Q: The target is a DUF4333 domain-containing protein from Corynebacterium.

Target sequence: MRRRLMPAVLAGTLLVSGLSGCSLFGSSVSQDEVEDIISDKVGEAEDVRCKGDLEGEEDAKQTCAIQREDGDWLEFDIVVTKVDGDTVEFEPEDEQTPLDGEPDY

Starting binder: QQKKKSYTRKEILDLIFDVMFKELGLRFRYRKRRRRKKYSREERRLLRRARRSRRKRRAFLLRVRDALYERFYDNPEALRSIDRYIDEMLA

This is the structural model for those sequences.
Amino acid sequence: MRRRLMPAVLAGTLLVSGLSGCSLFGSSVSQDEVEDIISDKVGEAEDVRCKGDLEGEEDAKQTCAIQREDGDWLEFDIVVTKVDGDTVEFEPEDEQTPLDGEPDY
Amino acid sequence: QQKKKSYTRKEILDLIFDVMFKELGLRFRYRKRRRRKKYSREERRLLRRARRSRRKRRAFLLRVRDALYERFYDNPEALRSIDRYIDEMLA
């Protein structure tokens, strides 16, 4: 089963500053801030990792993983539910996927 | 839901995370703010671990416990297992 993104040309294209309008000037949430927000809210999270930034648009999604106290990792998606000025609200989707080990992001 | 009479620690962890994602109504909120000192991802992980709060963890686990009580209200043996493992996690 393919669980990794290949950061080839497509990932490089997405990181090119050609998208600077929406992501940089909207309410985009950086990868580090998404991880911090989830970690602060979930008291049982040992670690949180996300694949990248969360765009500040309704229905934008990002994939994250959370480490439990037993060391196991669960992968899940988050989705933006509301954007209001400088505020972005997001929620986890209900499905989680157990990972065989540490996420590759 | 099954009428198991006892649960292992792993099963309780599974239930805790299931409740968290499906029943607690987790909502995350970002508010843009001025720049702050930037840390590497590894430094941020270390800071998060160093800042873990016994009070915050307790508050979270009590919310989870209450949701588990709602799910298992008619299964006193499950409630006993839930209480034991949550008390151990809080110790």
């Amino acid at each position: 089963m393919r669980r990794r993104l290949m950061p080839a040309v497509l990932a490089g294209t997405l990181l090119v500053s050609g998208l600077s309008g929406c992501s940089l000037f909207g309410s985009s949430v950086s990868q580090d801030e998404v991880e911090d927000i989830i970690s602060d809210k979930v008291g049982e999270a040992e670690d949180v990792r996300c694949k990248g930034d969360l765009e500040g648009e309704e229905d934008a999604k990002q994939t994250c993983a959370i480490q439990r106290e037993d060391g196991d990792w669960l992968e899940f998606d988050i989705v933006v539910t509301k954007v209001d000025g400088d505020t972005v609200e997001f929620e986890p989707e209900d499905e989680q996927t157990p990972l065989d080990g540490e996420p590759d992001y | 839901q099954q009428k198991k009479k006892s649960y292992t620690r792993k099963e309780i962890l599974d239930l805790i995370f299931d409740v968290m994602f499906k029943e607690l109504g987790l909502r995350f909120r970002y508010r843009k703010r001025r720049r702050r000192k930037k840390y590497s991802r590894e430094e941020r992980r270390l800071l998060r671990r160093a800042r873990r709060s016994r009070r915050k963890r307790r508050a979270f686990l009590l919310r989870v416990r209450d949701a588990l009580y709602e799910r298992f209200y008619d299964n006193p043996e499950a409630l006993r297992s839930i209480d034991r493992y949550i008390d151990e996690m809080l110790a």

A: All structures and binding effects here are computed, and none has been tested experimentally.

Q: Binder F17, in helix 1, rests against target E44, I66, R68 and L74; binder E70 has no steady contact. How does predicted binding shift, if at all, with F17→Y + E70→R?

A: It shifts upward in the model, and both substitutions carry forward. Y17 keeps those neighbours and adds a hydrogen bond to target E44, while R70 finds no partner. The new hydroxyl may help, though the round doesn't separate the two changes.

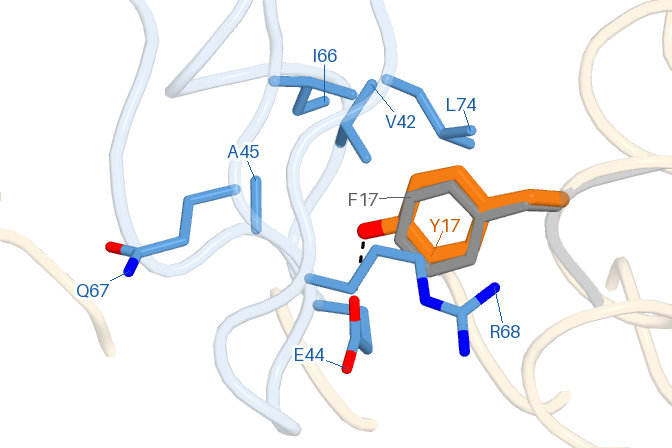
F17→Y near target E44, I66, R68 and L74, with the old side chain gray, the new one orange and target residues blue. Throughout, dashed lines are the polar contacts of just the one model drawn; the description keeps to bonds found in a majority of the models.

Q: Binder F28, in strand 1, lies among target I37, I38, K41, F90 and P92, pairing backbones with F90. Does Y17→P + F28→Q bring stronger predicted binding than the best design so far?

A: No, predicted binding weakens greatly, and the pair is dropped. The pose shifts, P17 loses target E44 and I66, and Q28 pairs with target V88 instead. Proline may distort the helix, and polar glutamine may suit the hydrophobic patch poorly.

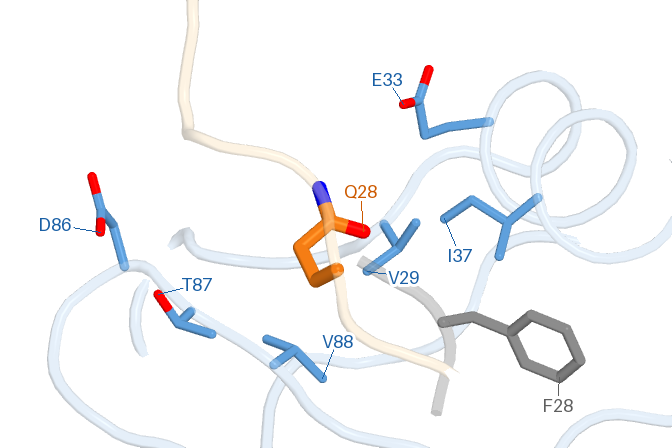
F28→Q near target V29, I37 and V88, with the old binder overlaid on the new pose.

Q: Binder K10, in helix 1, forms a salt bridge with target D72 but sits near the target's positive R68. Comment on whether K10→Q favours or disfavours modelled binding.

A: It is predicted to do neither, so K10 stays. Q10 hydrogen-bonds to target D70. Losing both an attraction and a repulsion may roughly cancel out.

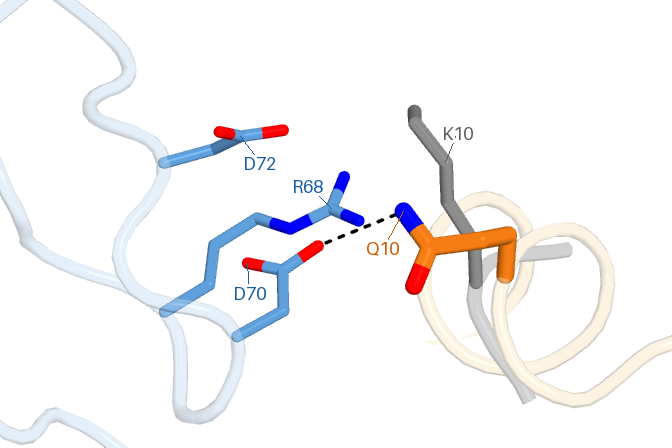
K10→Q near target R68, D70 and D72.

Q: Any predicted penalty from F28→Y, changing the binder ring beside target I38 and F90?

A: None is predicted, and no bonus either, so F28 stays. Y28 moves to target V29, E33 and I37 and pairs backbones with V88. This alternative seating may make up for the contacts lost.

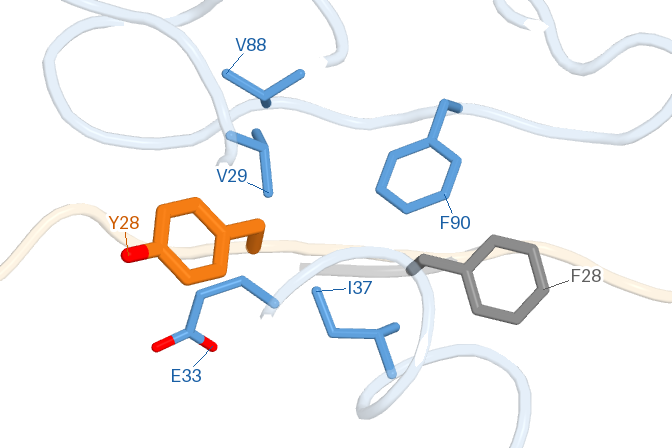
F28→Y near target V29, E33, I37 and V88, with the old binder overlaid on the new pose.

Q: Binder L13 touches target D70, and binder K56, in helix 3, bridges to target D40. How does modelled binding shift with L13→I + K56→A?

A: The prediction hardly shifts, and neither is kept. I13 touches target R68 and D70, while A56 only grazes D40 and G43. The lost salt bridge seems dispensable in this combination.

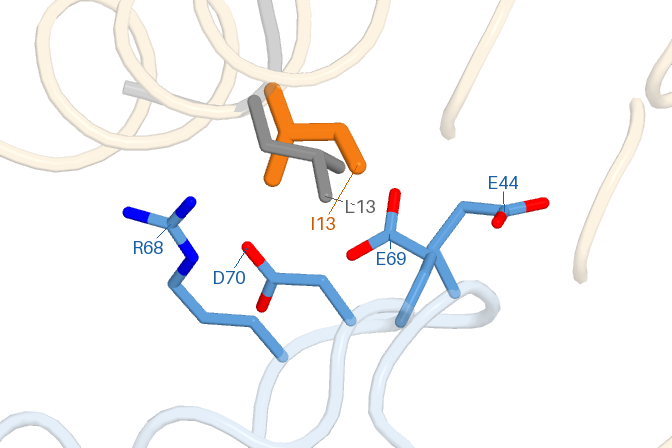
L13→I near target R68, E69 and D70.

Q: In helix 1, binder D14 pairs with target R68, and binder F21 meets target F76, P92 and Q96. Does D14→T + F21→Y strengthen predicted binding?

A: No, predicted binding weakens, so both are discarded. T14 trades the salt bridge for a hydrogen bond; Y21 keeps its neighbours and adds target D94. The contacts don't reveal which change is costly.

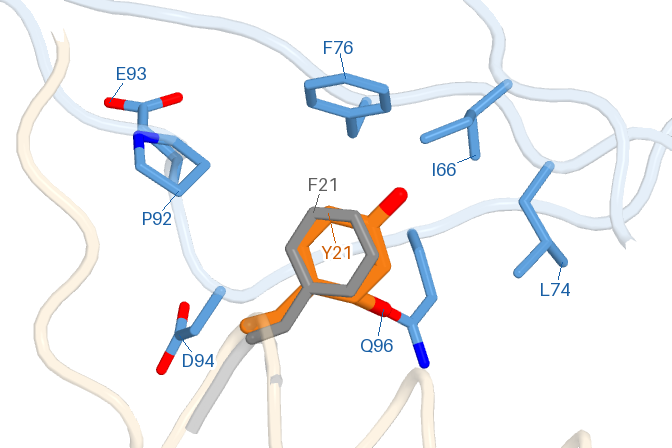
F21→Y near target F76, P92, D94 and Q96.

Q: Binder L46, in helix 2, has no lasting target contact. Does L46→R favour or disfavour binding in the model?

A: Neither, by the prediction, so L46 remains. R46 also finds no partner, suggesting that extra positive charge needs suitable placement even against an acidic target.

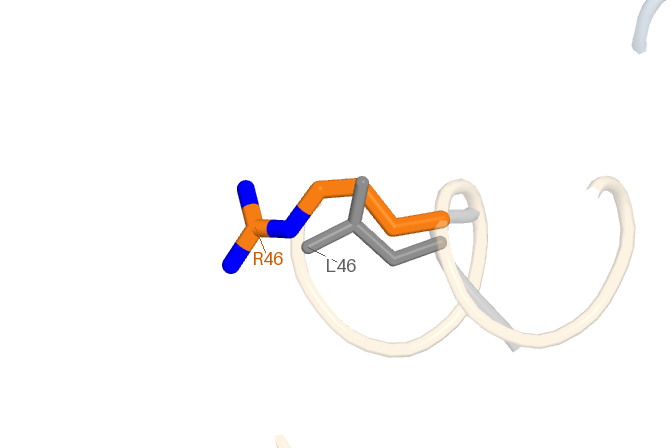
L46→R, with no target residue close enough to draw.

Q: Binder K10 bridges to target D72, and binder R41, in helix 2, bridges to target E35 near the like-charged R49. Any computed penalty from K10→R + R41→K?

A: No penalty or bonus is computed, and neither is adopted. R10 bridges to target D70 and D72, still near R68, while K41 disengages. A gain at one site could offset a loss at the other.

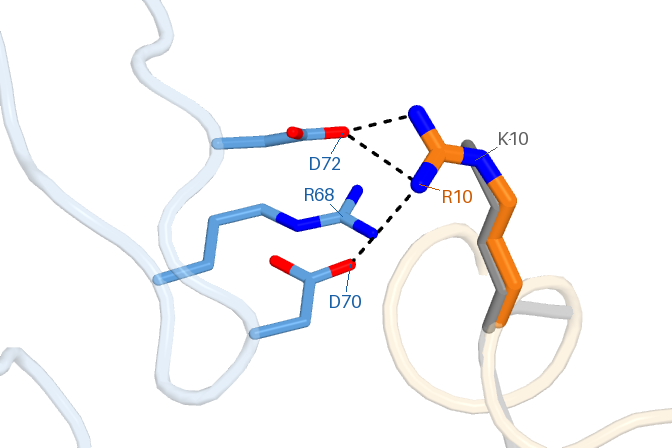
K10→R near target R68, D70 and D72.

Q: Binder F28 occupies the patch around target F90, and binder R41 pairs with target E35. How does predicted binding shift with F28→W + R41→Q?

A: It stays about level in the model, so neither is retained. W28 preserves the original contacts and also reaches target F76 and I78; Q41 only brushes target Y105. The patch appears to have room for a larger ring.

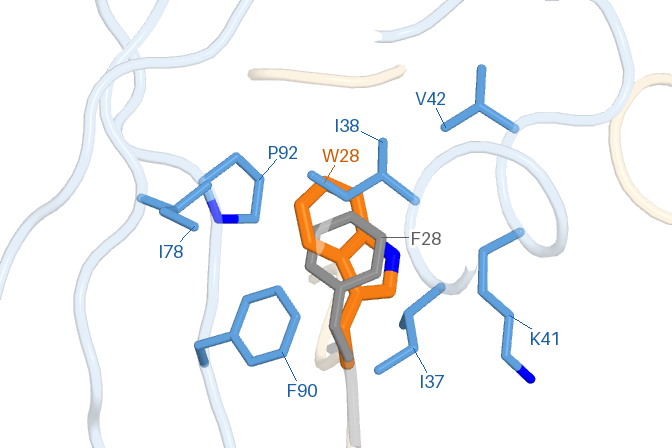
F28→W near target I37, I38, I78 and F90.

Q: Binder loop residue K32 lies against target D86, with a hydrogen bond between their backbones. Does K32→S bring stronger modelled binding?

A: No; modelled binding about matches the best design so far, which keeps K32. Serine makes the same contacts, probably because a backbone bond needs no particular side chain.

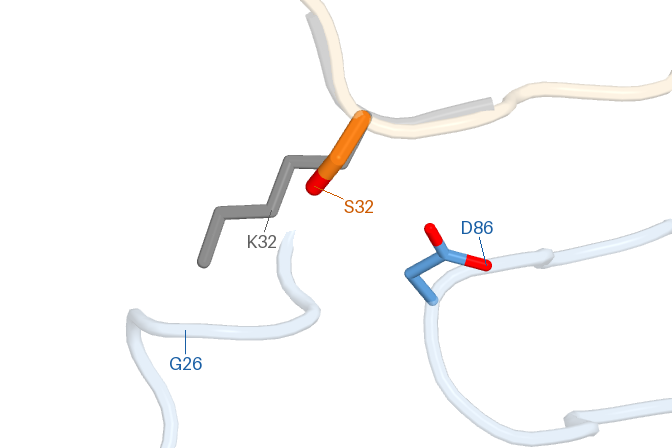
K32→S near target G26 and D86.

Q: Binder R9 bridges to target E69, and binder Y17 spans target E44, I66, R68 and L74. Comment on whether R9→L + Y17→E favours or disfavours predicted binding.

A: It disfavours predicted binding and is dropped. L9 loses its partner. E17 gains a salt bridge to target R68 but gives up E44 and I66. A charge pair may be a poor replacement for a broad ring, though either substitution could contribute.

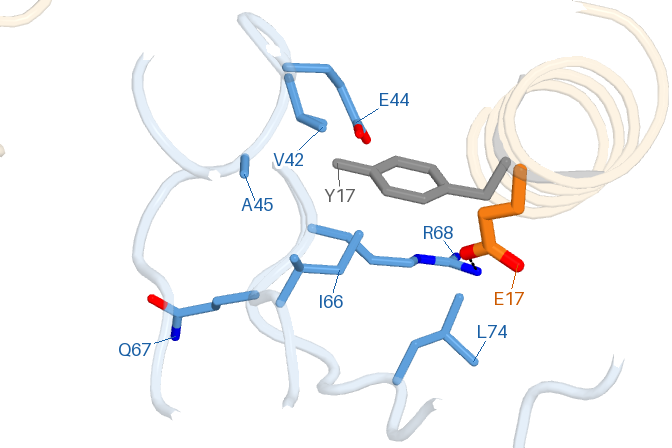
Y17→E near target E44, I66, R68 and L74.

Q: Binder K32 meets target D86, and binder F60, in helix 3, covers target V42, G43 and E44. Any expected penalty from K32→N + F60→D?

A: Yes, a penalty is expected, so both are set aside. N32 keeps its contacts, but D60 makes only glancing ones, and binder Y17 loses target E44. Since serine is tolerated at 32, the likelier cause is replacing a ring with a negative charge beside E44, although that change isn't tried alone.

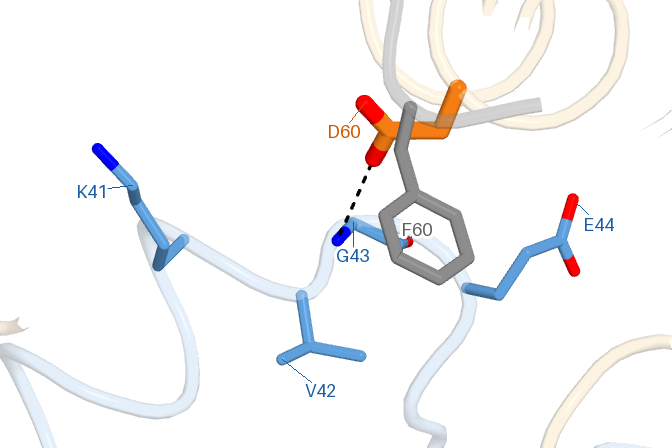
F60→D near target K41, V42, G43 and E44.

Q: Binder D14 and R51 form salt bridges with target R68 and D40, respectively. How does computed binding shift with D14→N + R51→W?

A: There is no clear computed shift, and neither is kept. N14 hydrogen-bonds to target R68, while W51 has no stable contact. Neither bridge appears essential.

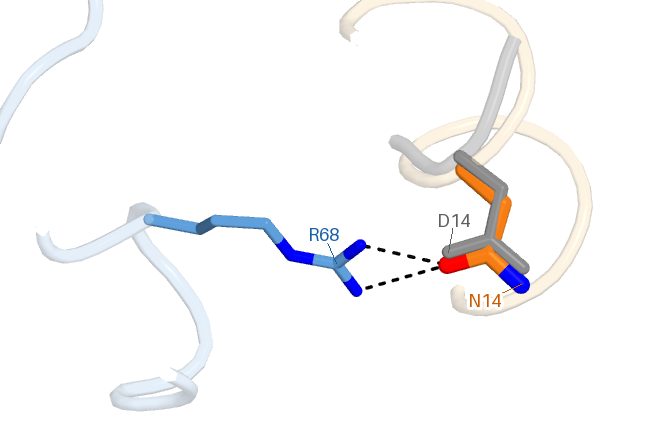
D14→N near target R68.

Q: Binder K10 and R41 pair with target D72 and E35, each with a target arginine nearby. Does K10→N + R41→N bring stronger predicted binding?

A: No; predicted binding is about the same, so the originals stay. N10 skims target R68 and D70, and N41 skims Q31. Again, relieved repulsion may balance lost attraction.

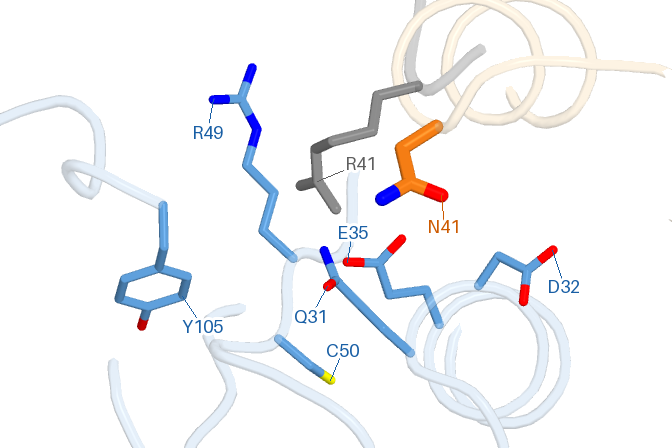
R41→N near target Q31, D32, E35 and R49.

Q: Binder R9 pairs with target E69, while binder L46 has no steady partner. Does R9→K + L46→R favour or disfavour modelled binding?

A: It does neither in the model and isn't carried forward. Neither new side chain holds a target contact, so the bridge from position 9 seems to contribute little.

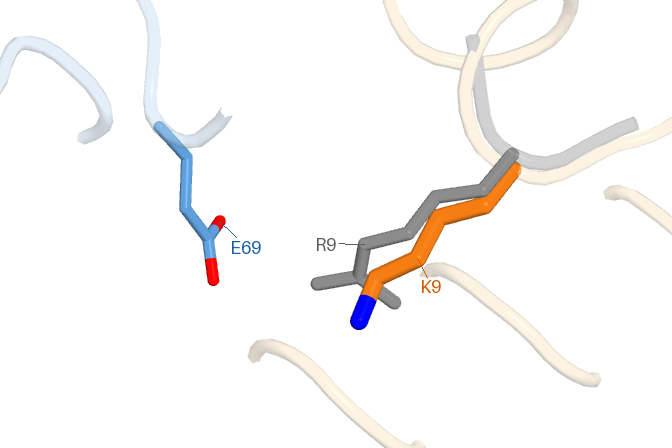
R9→K near target E69.

Q: Binder R9 reaches target E69, and binder F21 leans on target F76, P92 and Q96. Any predicted penalty from R9→K + F21→P?

A: None is predicted, nor any bonus, so neither is adopted. K9 scarcely reaches target E69, and P21 touches D94 in place of the ring's partners. Binder Y17 gains contacts with target V42 and Q96, which may compensate, though proline is usually disruptive within helices.

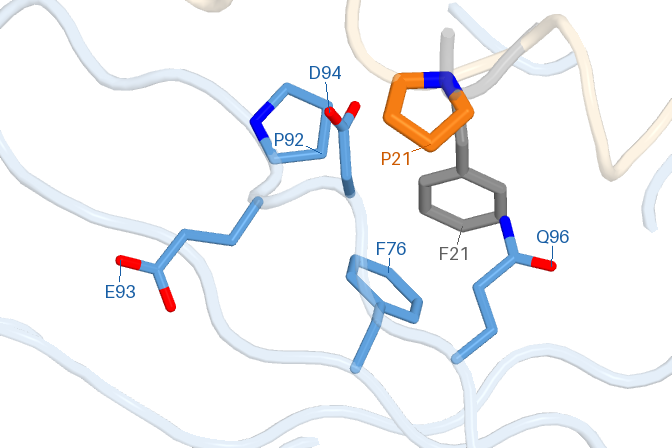
F21→P near target F76, P92, D94 and Q96.

Q: Binder L26, in the loop before strand 1, touches target P92. How does predicted binding shift with L26→I?

A: The prediction shifts upward, making this the best design so far. I26 only lightly touches target K41, V42, E91 and P92. Elsewhere, binder Y17 gains target V42, binder F28 gains target E91, and binder R49 bridges to target D47. Isoleucine's branching near the backbone might settle the loop, but its own contacts don't explain the gain.

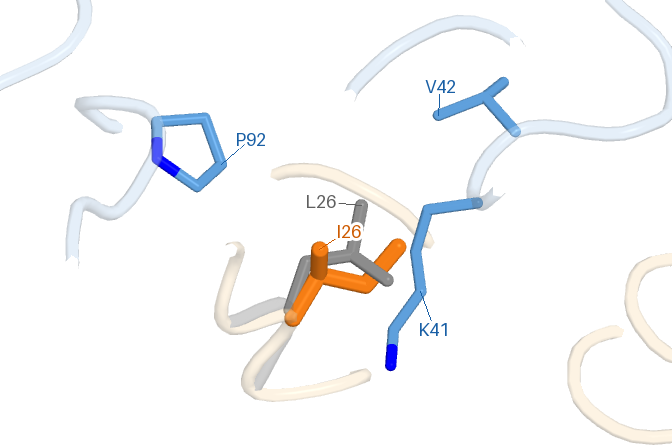
L26→I near target K41, V42 and P92.

Q: Binder loop residue R35 just brushes target E33. Does R35→H bring stronger computed binding than the best design so far?

A: No; computed binding is comparable, and R35 stays. H35 has no lasting contact, and there was probably little to lose.

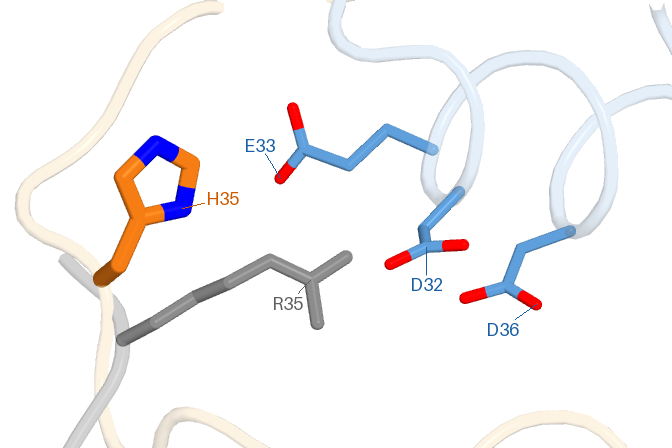
R35→H near target D32, E33 and D36.

Q: Binder R44, in helix 2, rests on target D32, and binder loop residue F72 has no steady contact. Comment on whether R44→H + F72→Y favours or disfavours predicted binding.

A: It favours predicted binding, and both are kept. H44 still touches target D32, Y72 remains unengaged, and binder Y85 gains a hydrogen bond to target E44. The benefit may be indirect and can't be assigned to either substitution.

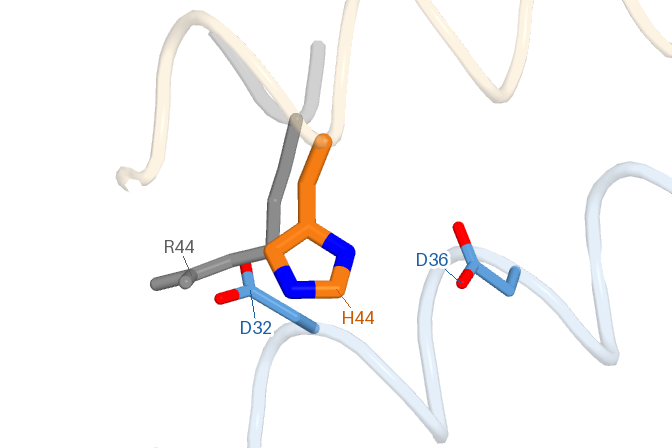
R44→H near target D32 and D36.

Q: Which design is best overall?

A: The one carrying F17→Y + L26→I + R44→H + E70→R + F72→Y. It is predicted to bind far better than the start, with a confidently modelled interface.

Its sequence: QQKKKSYTRKEILDLIYDVMFKELGIRFRYRKRRRRKKYSREEHRLLRRARRSRRKRRAFLLRVRDALYRRYYDNPEALRSIDRYIDEMLA

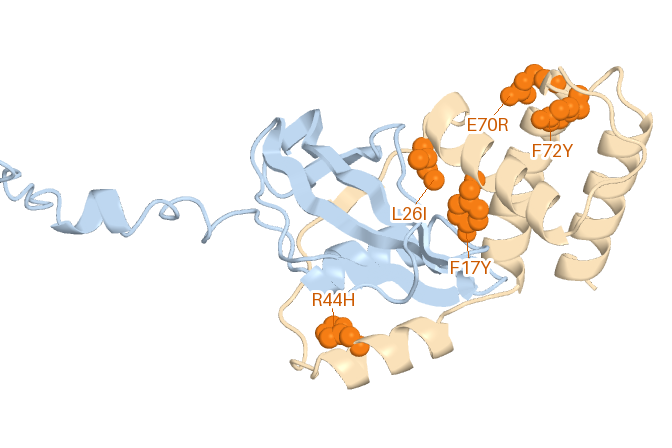
The final complex, with the target pale blue, the binder pale orange and side chains that differ from the start as orange spheres.

Q: What does this target want from a binder?

A: The predictions favour aromatic side chains at the heart of the interface. At binder position 17, tyrosine covers target I66, R68 and L74 while hydrogen-bonding to E44. At 28, phenylalanine fits the hydrophobic patch around target I37, I38 and F90, and designs with tyrosine or tryptophan fare similarly. At 60, phenylalanine covers target V42 and E44. Isoleucine is favoured over leucine at 26, the only gain traced to a single substitution. The best model also keeps backbone bonds from binder 28, 30 and 32 to target F90, V88 and D86.

Positive binder residues such as R48 and R52 face the target's acidic surface, but rearranging charges at binder 9, 10, 41 and 46 brings no predicted gain. The predictions argue against proline or glutamate at 17, glutamine at 28, aspartate at 60, and threonine at 14 with tyrosine at 21, although each of these warnings comes from paired substitutions.